The target was the C2 domain of mouse synaptotagmin-like protein 2: NRGEMKLALQYVPEPSPGKKLPTTGEVHIWVKECLDLPLLRGSHLNSFVKCTILPDTSRKSRQKTRAVGKTTNPVFNHTMVYDGFRPEDLMEACVELTVWDHYKLTNQFLGGLRIGFGTGKSYGTEVDWM

The starting design was an antibody Fv, with its heavy chain variable domain (HC) followed by its light chain variable domain (LC): VH: EVQLEQSGAELMKPGASVKISCKATGYTVVDNELEWIKQRPGHSLEWIGEIFSLFGRIYYNEKVKGKVTFTADASSNTAYMQLSSLTSEDSAVYYCARETDGLGYWGQGTTLTVSS VL: DIELTQSPATLSVTPGDSVSLSCRASQSVDNYLHWYQQKSHESPRLLIKYADELESGIPSRFSGSGSGTDFTLSINSVETEDFGVYFCQQDGGSPWTFGGGTKLDIK

Predicted complex (target, then binder):
């Protein structure tokens, strides 16, 4: 048990001028906050979140939040946006979020989760941390 | 100080398999993302894929699926890349590299020569 | 795959010259573009990250600019140790890809 992450996922269709069929839209991932992150060094964390969407249907392979220091309950309030998604791509898409502690010249993994868009999993509920 | 030390050059016959190692010092390899890169003479660099062992994330470039297998061993702090069914197209220098913000740390490279 | 096209393929200069190397992406990669130097028989060395951020330990004569699809690496007053091959690399889309390289030679 490595804490919790509060987040929301949304697919935003893009209107296509002169076309009746949707072409592509955006996947929005709002990373609100983490709660009760582990303290591995006995001091406050300087944590940030990385996001990747699988498979390689995104034009932005990796995105990350700013680091938030001196808390095990960071508030990021950051939205990652991936464009170029067709609605049918969502059934095969999987959002990967990992949380890191930035310390000196290195980053230390704190935990992460995977959410499939087509799985129906809720945000802030039981998700396998690894 | 972060260092990546790779195994030595390999001379192999077509159809064989080879396993290239990448030993990390200065950090724990299974707790971090590690990239594998191929460079053939006269060609640009080609990203083979990534392993993040602790999180169970392994990505292979679609061009190498079925050819390549990544593993890592926590007790030896070593990552491995296995190439199977070798052909002359597999002759190259192979690098492991650590991604933080860009590929800031590289192994010294392992030259693989596949010839009959 | 996102193609990165580097130009020129080879650039011959005299030490002291200032140069610009181009990298063009086939699709936008925002600022997820990095530059590397590779000298003969060596591993690549990270120079510039996120289009314009100088990596720690890299001389200030190196700089980067651009976003989206058009990127430039500039070397102000080339020194003899700067000769080698320069690659751009994107990690804004999967798979990660590298440019074909620009070889910087002594004139």
């Amino acid at each position: 048990n490595r804490g919790e992450m509060k987040l929301a996922l949304q697919y935003v269709p893009e209107p296509s001028p002169g076309k009746k069929l949707p072409t592509t839209g955006e996947v929005h991932i709002w990373v609100k906050e983490c709660l009760d992150l582990p303290l591995l060094r006995g001091s406050h964390l300087n944590s940030f979140v990385k996001c990747t969407i699988l498979p390689d249907t995104s034009r932005k392979s990796r995105q990350k939040t700013r680091a938030v220091g001196k808390t095990t309950n960071p508030v990021f309030n950051h939205t990652m946006v991936y464009d170029g998604f067709r609605p049918e791509d969502l059934m095969e898409a999987c959002v990967e979020l990992t949380v890191w502690d930035h310390y000196k010249l290195t980053n230390q993994f704190l935990g992460g989760l995977r959410i499939g868009f087509g799985t129906g999993k809720s945000y802030g509920t039981e998700v396998d941390w690894m | 100080e972060v260092q990546l030390e790779q195994s030595g050059a390999e001379l192999m016959k077509p159809g064989a398999s080879v396993k290239i190692s990448c030993k990390a010092t200065g950090y724990t390899v299974v707790d971090n993302e590690l990239e594998w890169i191929k460079q053939r003479p006269g060609h640009s660099l080609e990203w083979i894929g990534e392993i993040f062992s602790l999180f169970g994330r392994i990505y292979y470039n679609e061009k190498v699926k079925g050819k390549v297998t990544f593993t890592a061993d926590a007790s030896s702090n070593t990552a491995y890349m296995q190439l199977s069914s070798l052909t002359s197209e597999d002759s190259a220098v192979y690098y492991c590299a650590r991604e933080t913000d860009g590929l800031g740390y590289w192994g010294q490279g392992t030259t693989l020569t596949v010839s009959s | 795959d996102i193609e990165l096209t580097q130009s020129p393929a080879t650039l011959s200069v005299t030490p002291g010259d200032s140069v610009s190397l181009s990298c063009r992406a086939s699709q936008s990669v925002d600022n997820y573009l990095h530059w590397y130097q590779q000298k003969s028989h060596e591993s690549p060395r990270l120079l510039i990250k996120y289009a314009d951020e100088l990596e720690s330990g890299i001389p200030s004569r190196f700089s980067g600019s651009g976003s989206g699809t058009d990127f430039t690496l500039s070397i102000n007053s080339v020194e003899t140790e700067d000769f080698g091959v320069y690659f751009c690399q994107q990690d804004g889309g999967s798979p990660w890809t590298f440019g074909g390289g620009t070889k910087l030679d002594i004139k």

Residues were numbered sequentially along each chain as shown, not by an antibody scheme. Nothing here was measured in the laboratory; the structures and the effects on binding were all computational predictions.

The site on the target combined three kinds of surface. One part was basic, with Lys50, Arg62 and Lys64. Another was aromatic, formed by Trp100 and Phe109. The third lay around Glu96, an acidic residue with Thr98, Leu113 and Arg114 nearby. In the starting model, HC Glu33 paired with target Lys50, HC Glu99 with Lys50 and Arg62, and HC Asp101 with Lys64. HC Phe52, Leu54 and Phe55 covered the aromatic and nonpolar parts, while HC Arg57 formed a salt bridge with Glu96. The LC contributed less, mainly through its third CDR loop, where Trp96 lay against Arg62 and hydrogen-bonded to Ser61.

The first mutant carried three HC mutations: Asp31 to Asn, Phe52 to Tyr and Thr100 to Asp. Asp31, in CDR-H1, had only slight contact with target Trp100 and Phe109. Phe52, in CDR-H2, lay against the same two aromatics, and Thr100, in CDR-H3, had no lasting contact with the target. Together the mutations were predicted to boost binding, so all three were carried forward in the best design so far. In the new model Asn31 lay against Phe109, whereas Tyr52 had looser contact than Phe52 had made. Asp100 formed a salt bridge with Lys50 and a hydrogen bond to Asn107. The binder also shifted on the target, and HC Glu33 gave up its pairing with Lys50. The new acid facing a lysine probably helped, but the three mutations were not separated.

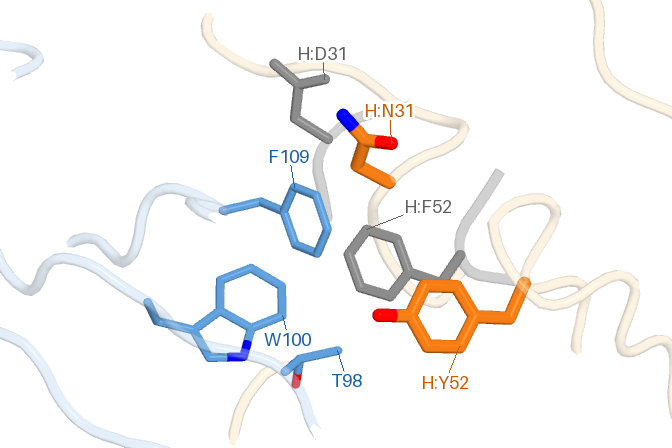
HC Phe52 to Tyr and Asp31 to Asn, with old side chains in gray, new ones in orange, and target Thr98, Trp100 and Phe109 in blue. The close-ups each come from a single predicted structure, whose polar contacts are dashed; the text goes by what most predictions agree on, which may be fewer bonds.

The next mutant changed HC Leu54 to Ile. This CDR-H2 residue sat against target Phe109, a nonpolar side chain on an aromatic ring. The predicted effect was positive, and Ile54 was kept. Ile54 touched Phe109 just as Leu54 had, so the contacts do not explain the gain.

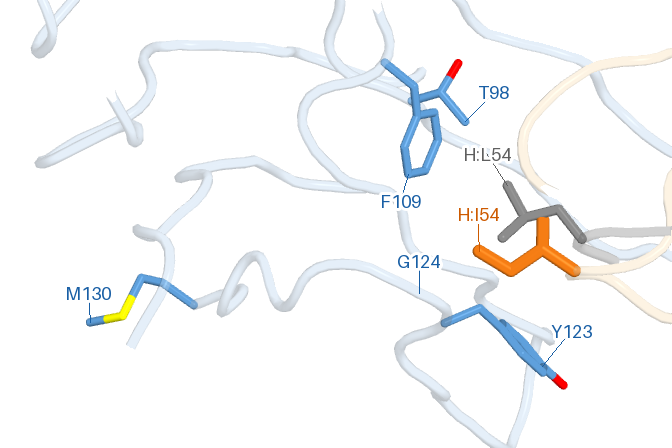
HC Leu54 to Ile, with target Thr98, Phe109, Tyr123, Gly124 and Met130.

HC Arg57 to Val came next. Arg57, also in CDR-H2, formed a salt bridge with target Glu96 and rested against Leu54 of the target. The mutant was a far poorer predicted binder, and Arg57 stayed. With Val57 the model no longer settled on a reliable placement of the two proteins. The likely reason is charge: valine is nonpolar and cannot pair with Glu96.

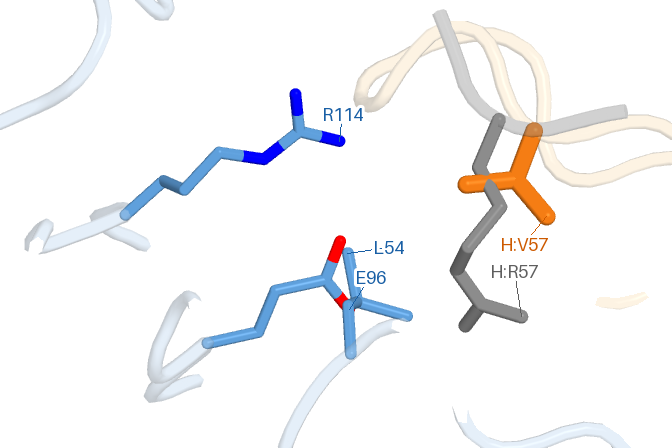
HC Arg57 to Val, with target Leu54, Glu96 and Arg114.

Another mutant combined HC Asn32 to Gly, Tyr52 to Phe and Arg57 to Lys. Asn32, in CDR-H1, lay against target Trp100. Tyr52 had slight contact with Glu96, Thr98, Trp100 and Phe109, and Arg57 held Glu96 and Leu54 as before. Predicted binding was much weaker than for the best design so far, which was left unchanged. Gly32 lost the contact with Trp100, while Phe52 sat more firmly on Phe109. Lys57 kept the salt bridge with Glu96 but not the contact with Leu54. Elsewhere, HC Asp100 lost its salt bridge with Lys50. The loss of side-chain contact at positions 32 and 57 may have contributed, though no single mutation can be blamed.

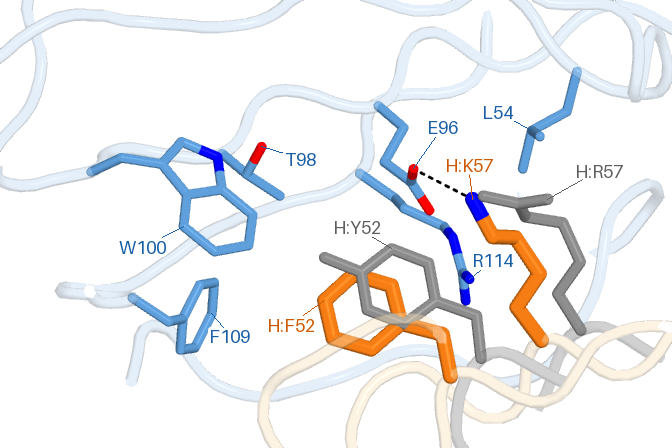
HC Arg57 to Lys and Tyr52 to Phe, with target Leu54, Glu96, Thr98, Trp100, Phe109 and Arg114.

The following mutant joined HC Tyr27 to Leu, HC Arg98 to Tyr and LC Tyr32 to Asp. Tyr27, in CDR-H1, had slight contact with target Gln108. Arg98, in CDR-H3, hydrogen-bonded through its side chain to Thr106 and to the backbone of Asn107. LC Tyr32, in CDR-L1, lay across Arg59 and Lys60. Together these mutations were predicted to diminish binding severely, and none was kept. No trustworthy arrangement of the complex emerged, so the new side chains cannot be assigned contacts. Aspartate had a charge suited to Arg59 and Lys60, but it is much smaller than tyrosine and has no ring to cover them. That may have mattered, although the two HC mutations could equally be responsible.

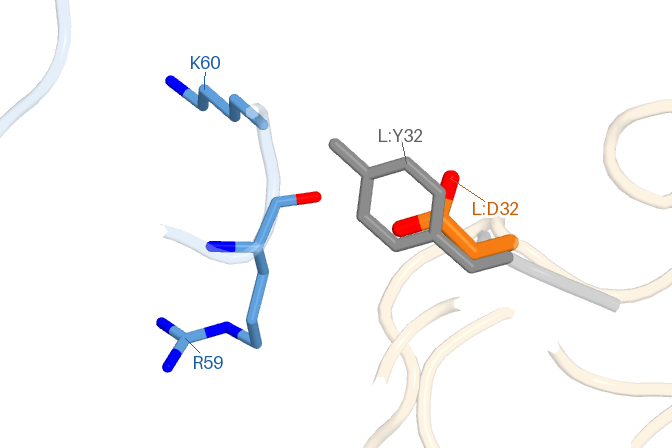
LC Tyr32 to Asp, with the mutant laid onto the earlier design's pose beside target Arg59 and Lys60.

Three HC mutations came together in the next mutant: Phe55 to Arg, Arg57 to Leu and Asp101 to Tyr. Phe55, in CDR-H2, covered target Glu96, Thr98, Leu113 and Arg114. Arg57 again paired with Glu96, and Asp101, in CDR-H3, formed a salt bridge with Lys64. The predicted effect was strongly negative, and the best design so far kept its original residues. Here too the model gave no dependable pose. The set removed two charge pairings and placed an arginine where Phe55 had been close to Arg114, so lost or mismatched charge is a plausible cause. How much each mutation contributed remains unknown.

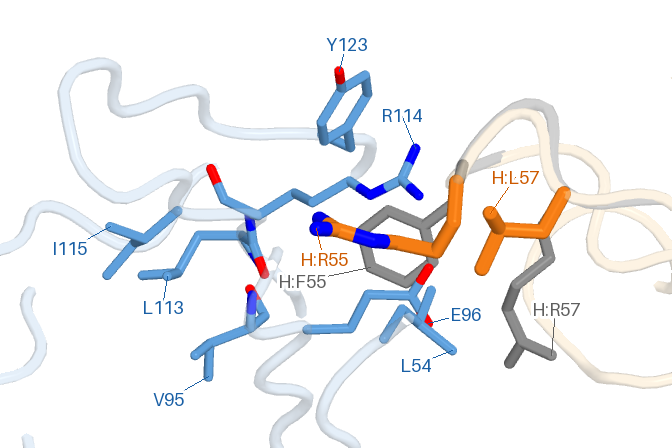
HC Phe55 to Arg and Arg57 to Leu, with the mutant laid onto the earlier design's pose beside target Leu54, Val95, Glu96, Leu113, Arg114, Ile115 and Tyr123.

In the LC, Trp96 was changed to Phe. This CDR-L3 residue had touched Arg62 and Ser61 in the starting model, but in the best design so far it no longer had a lasting contact with the target. The mutant was a better predicted binder, and Phe96 was carried forward. The new side chain lay against target Arg59. A smaller aromatic ring may have been easier to fit there, and aromatic rings commonly sit well against arginine.

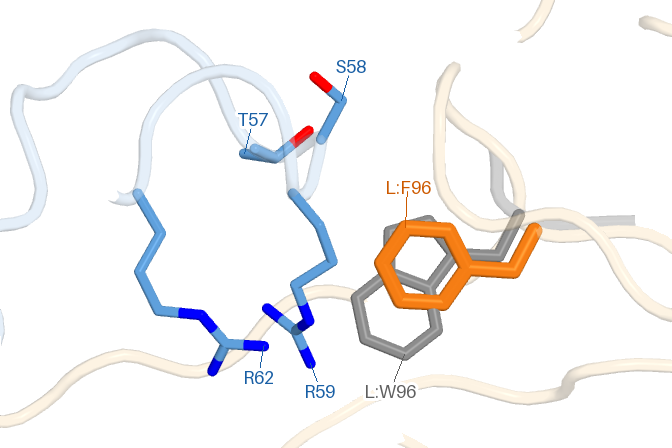
LC Trp96 to Phe, with target Thr57, Ser58, Arg59 and Arg62.

LC Ser56 to Thr followed, in CDR-L2, where the serine touched target Leu105. Predicted binding was essentially unchanged, and Ser56 was retained. Thr56 kept the contact with Leu105. The mutation added only a methyl group and preserved the hydroxyl, which probably explains the small effect.

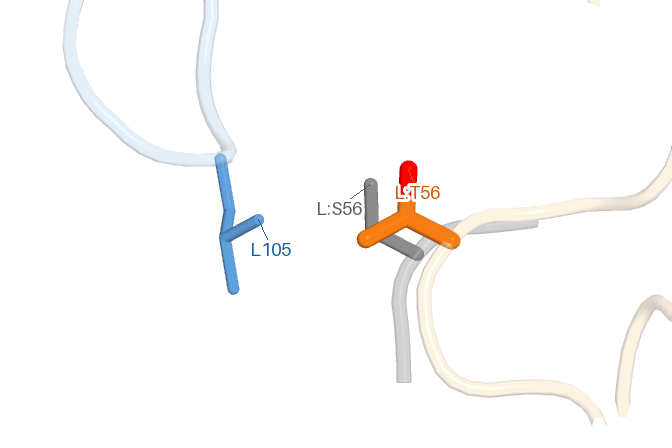
LC Ser56 to Thr, with target Leu105.

The next mutant replaced HC Glu33 with Gly. In the best design so far, this CDR-H1 glutamate formed salt bridges with target Arg59 and Arg62. Predicted binding was far weaker without it, and Glu33 stayed. Gly33 had no lasting contact with the target. The most likely reason is the loss of a negative charge between two arginines.

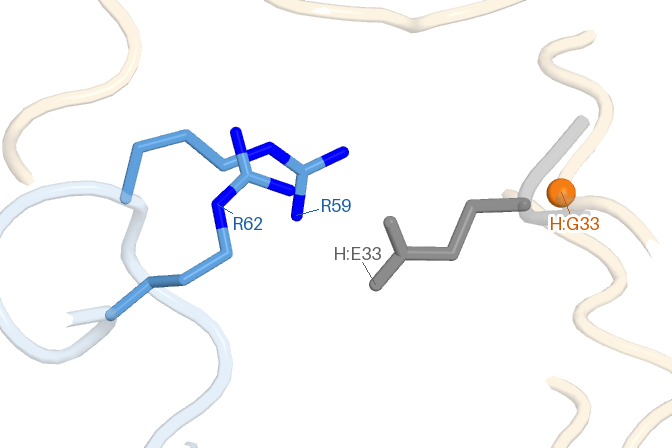
HC Glu33 to Gly, with target Arg59 and Arg62.

A further mutant combined HC Glu99 to Asp, HC Leu103 to Phe and LC Asp91 to Val. Glu99, in CDR-H3, paired with target Arg59 and Arg62, while Leu103 in the same loop had no lasting contact with the target. LC Asp91, in CDR-L3, lay against Arg59 and shared a backbone-to-backbone hydrogen bond with it. The mutant was predicted to bind about as well as the best design so far, so nothing was carried forward. Asp99 kept the salt bridge with Arg59 but lost the one with Arg62. Phe103 remained out of contact, and Val91 kept both the packing and the backbone hydrogen bond. The surviving acid at position 99 may have preserved much of the interaction, though opposing effects within the set could also have cancelled.

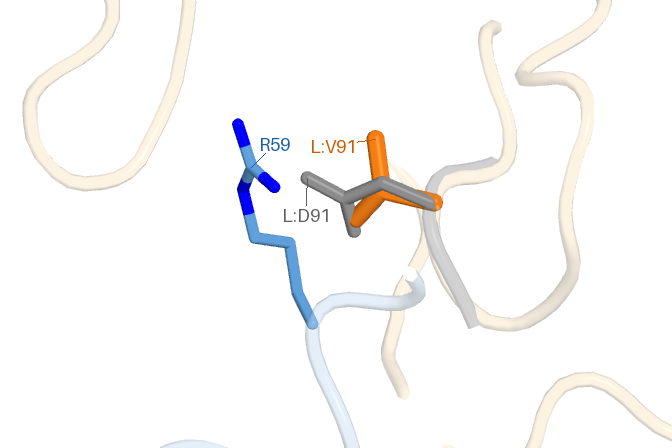
LC Asp91 to Val, with target Arg59.

HC Thr28 to Ile was tried in CDR-H1, at a position with no lasting contact with the target. The mutation was predicted to diminish binding, and Thr28 was kept. Ile28 did not touch the target either. Elsewhere, the model lost salt bridges from HC Glu33 to Arg59 and from HC Asp100 to Lys50, along with a hydrogen bond from LC Ser94 to Thr57. Those losses fit a weaker prediction, but the contacts do not show how position 28 caused them.

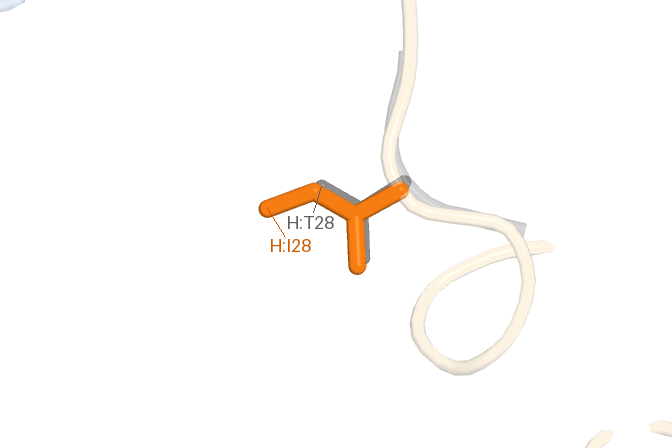
HC Thr28 to Ile, with no target residue close enough to be drawn.

HC Leu34 to Thr was another CDR-H1 mutation, and Leu34 likewise had no lasting contact with the target. The predicted effect was neutral, and Leu34 remained. Thr34 made no contact of its own. The model lost the salt bridge between HC Glu99 and Arg62, and HC Arg57 came near that same arginine, but neither change altered the overall prediction noticeably.

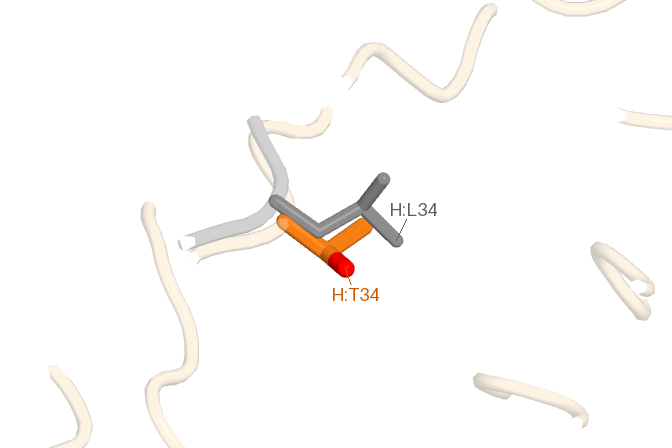
HC Leu34 to Thr, with no target residue close enough to be drawn.

HC Tyr105 to Met tested the end of CDR-H3, where the tyrosine had only slight contact with target Leu105 and Thr106. The mutant was neither a better nor a poorer predicted binder, and Tyr105 stayed. Met105 lost even that light contact, which suggests that little had depended on it.

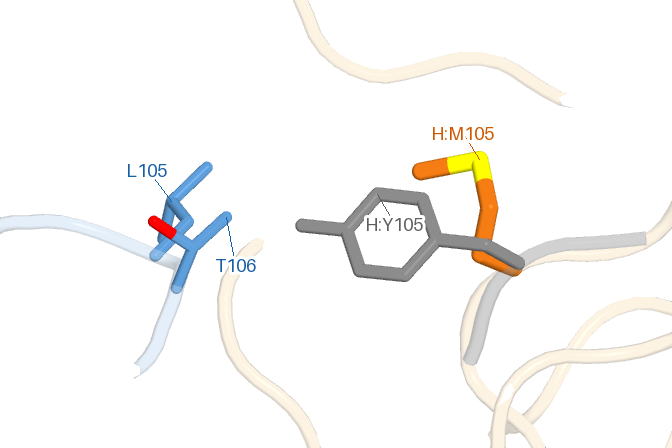
HC Tyr105 to Met, with target Leu105 and Thr106.

The last mutant returned to CDR-H2 with HC Ile54 to Met. Ile54 was resting against target Phe109. Predicted binding held level, and Ile54 was retained. Met54 lay against Phe109 as well, probably because it is also nonpolar and of similar size.

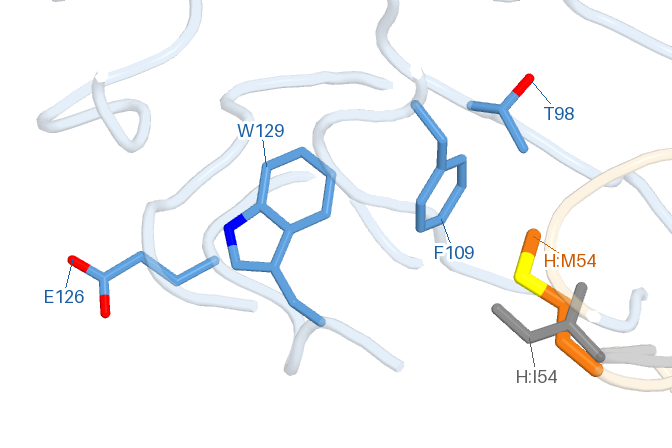
HC Ile54 to Met, with target Thr98, Phe109, Glu126 and Trp129.

The overall best was therefore the design that had gained LC Phe96, carrying HC Asn31, Tyr52, Ile54 and Asp100 as well: VH: EVQLEQSGAELMKPGASVKISCKATGYTVVNNELEWIKQRPGHSLEWIGEIYSIFGRIYYNEKVKGKVTFTADASSNTAYMQLSSLTSEDSAVYYCAREDDGLGYWGQGTTLTVSS VL: DIELTQSPATLSVTPGDSVSLSCRASQSVDNYLHWYQQKSHESPRLLIKYADELESGIPSRFSGSGSGTDFTLSINSVETEDFGVYFCQQDGGSPFTFGGGTKLDIK

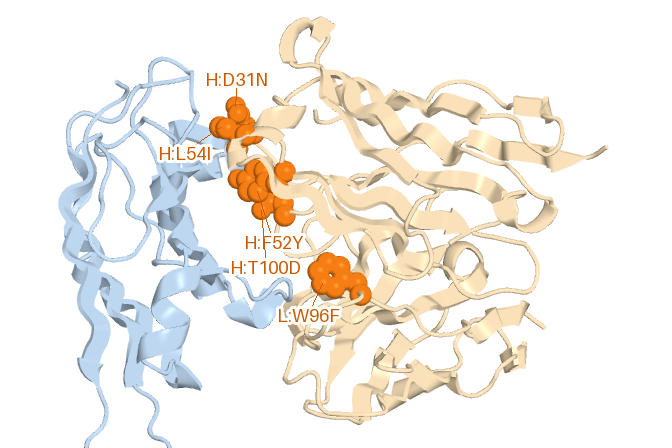
The whole final complex, with the target in pale blue, the binder in pale orange, and the side chains that differ from the start as orange spheres.

It was predicted to bind far better than the starting design, although its modelled interface earned only moderate confidence.

Taken together, the predictions favored a binder that set acids against the target's basic patch. HC Glu33 was the clearest case, since glycine there was costly by itself. HC Glu99, Asp100 and Asp101 also paired with basic residues, but they were changed only in combination, so their separate worth is less certain. Near target Glu96 the charge had to be reversed: HC Arg57 was the choice to keep, and valine was a poor substitute. Lysine and leucine there appeared only in mutants with other mutations.

Against Phe109, HC position 54 called for a nonpolar side chain, with isoleucine predicted better than leucine and about equal to methionine. HC Phe55 covered a mixed surface beside Arg114, and replacing it with arginine looked unwise, though that was never tested alone. On the LC, phenylalanine was favored over tryptophan at position 96, against Arg59, and Tyr32 was worth keeping over Arg59 and Lys60, with the same doubt about combined mutations. LC position 56 and HC positions 34 and 105 tolerated the single changes tried. HC Thr28 was best left alone, a reminder that a residue without target contacts can still matter to the prediction.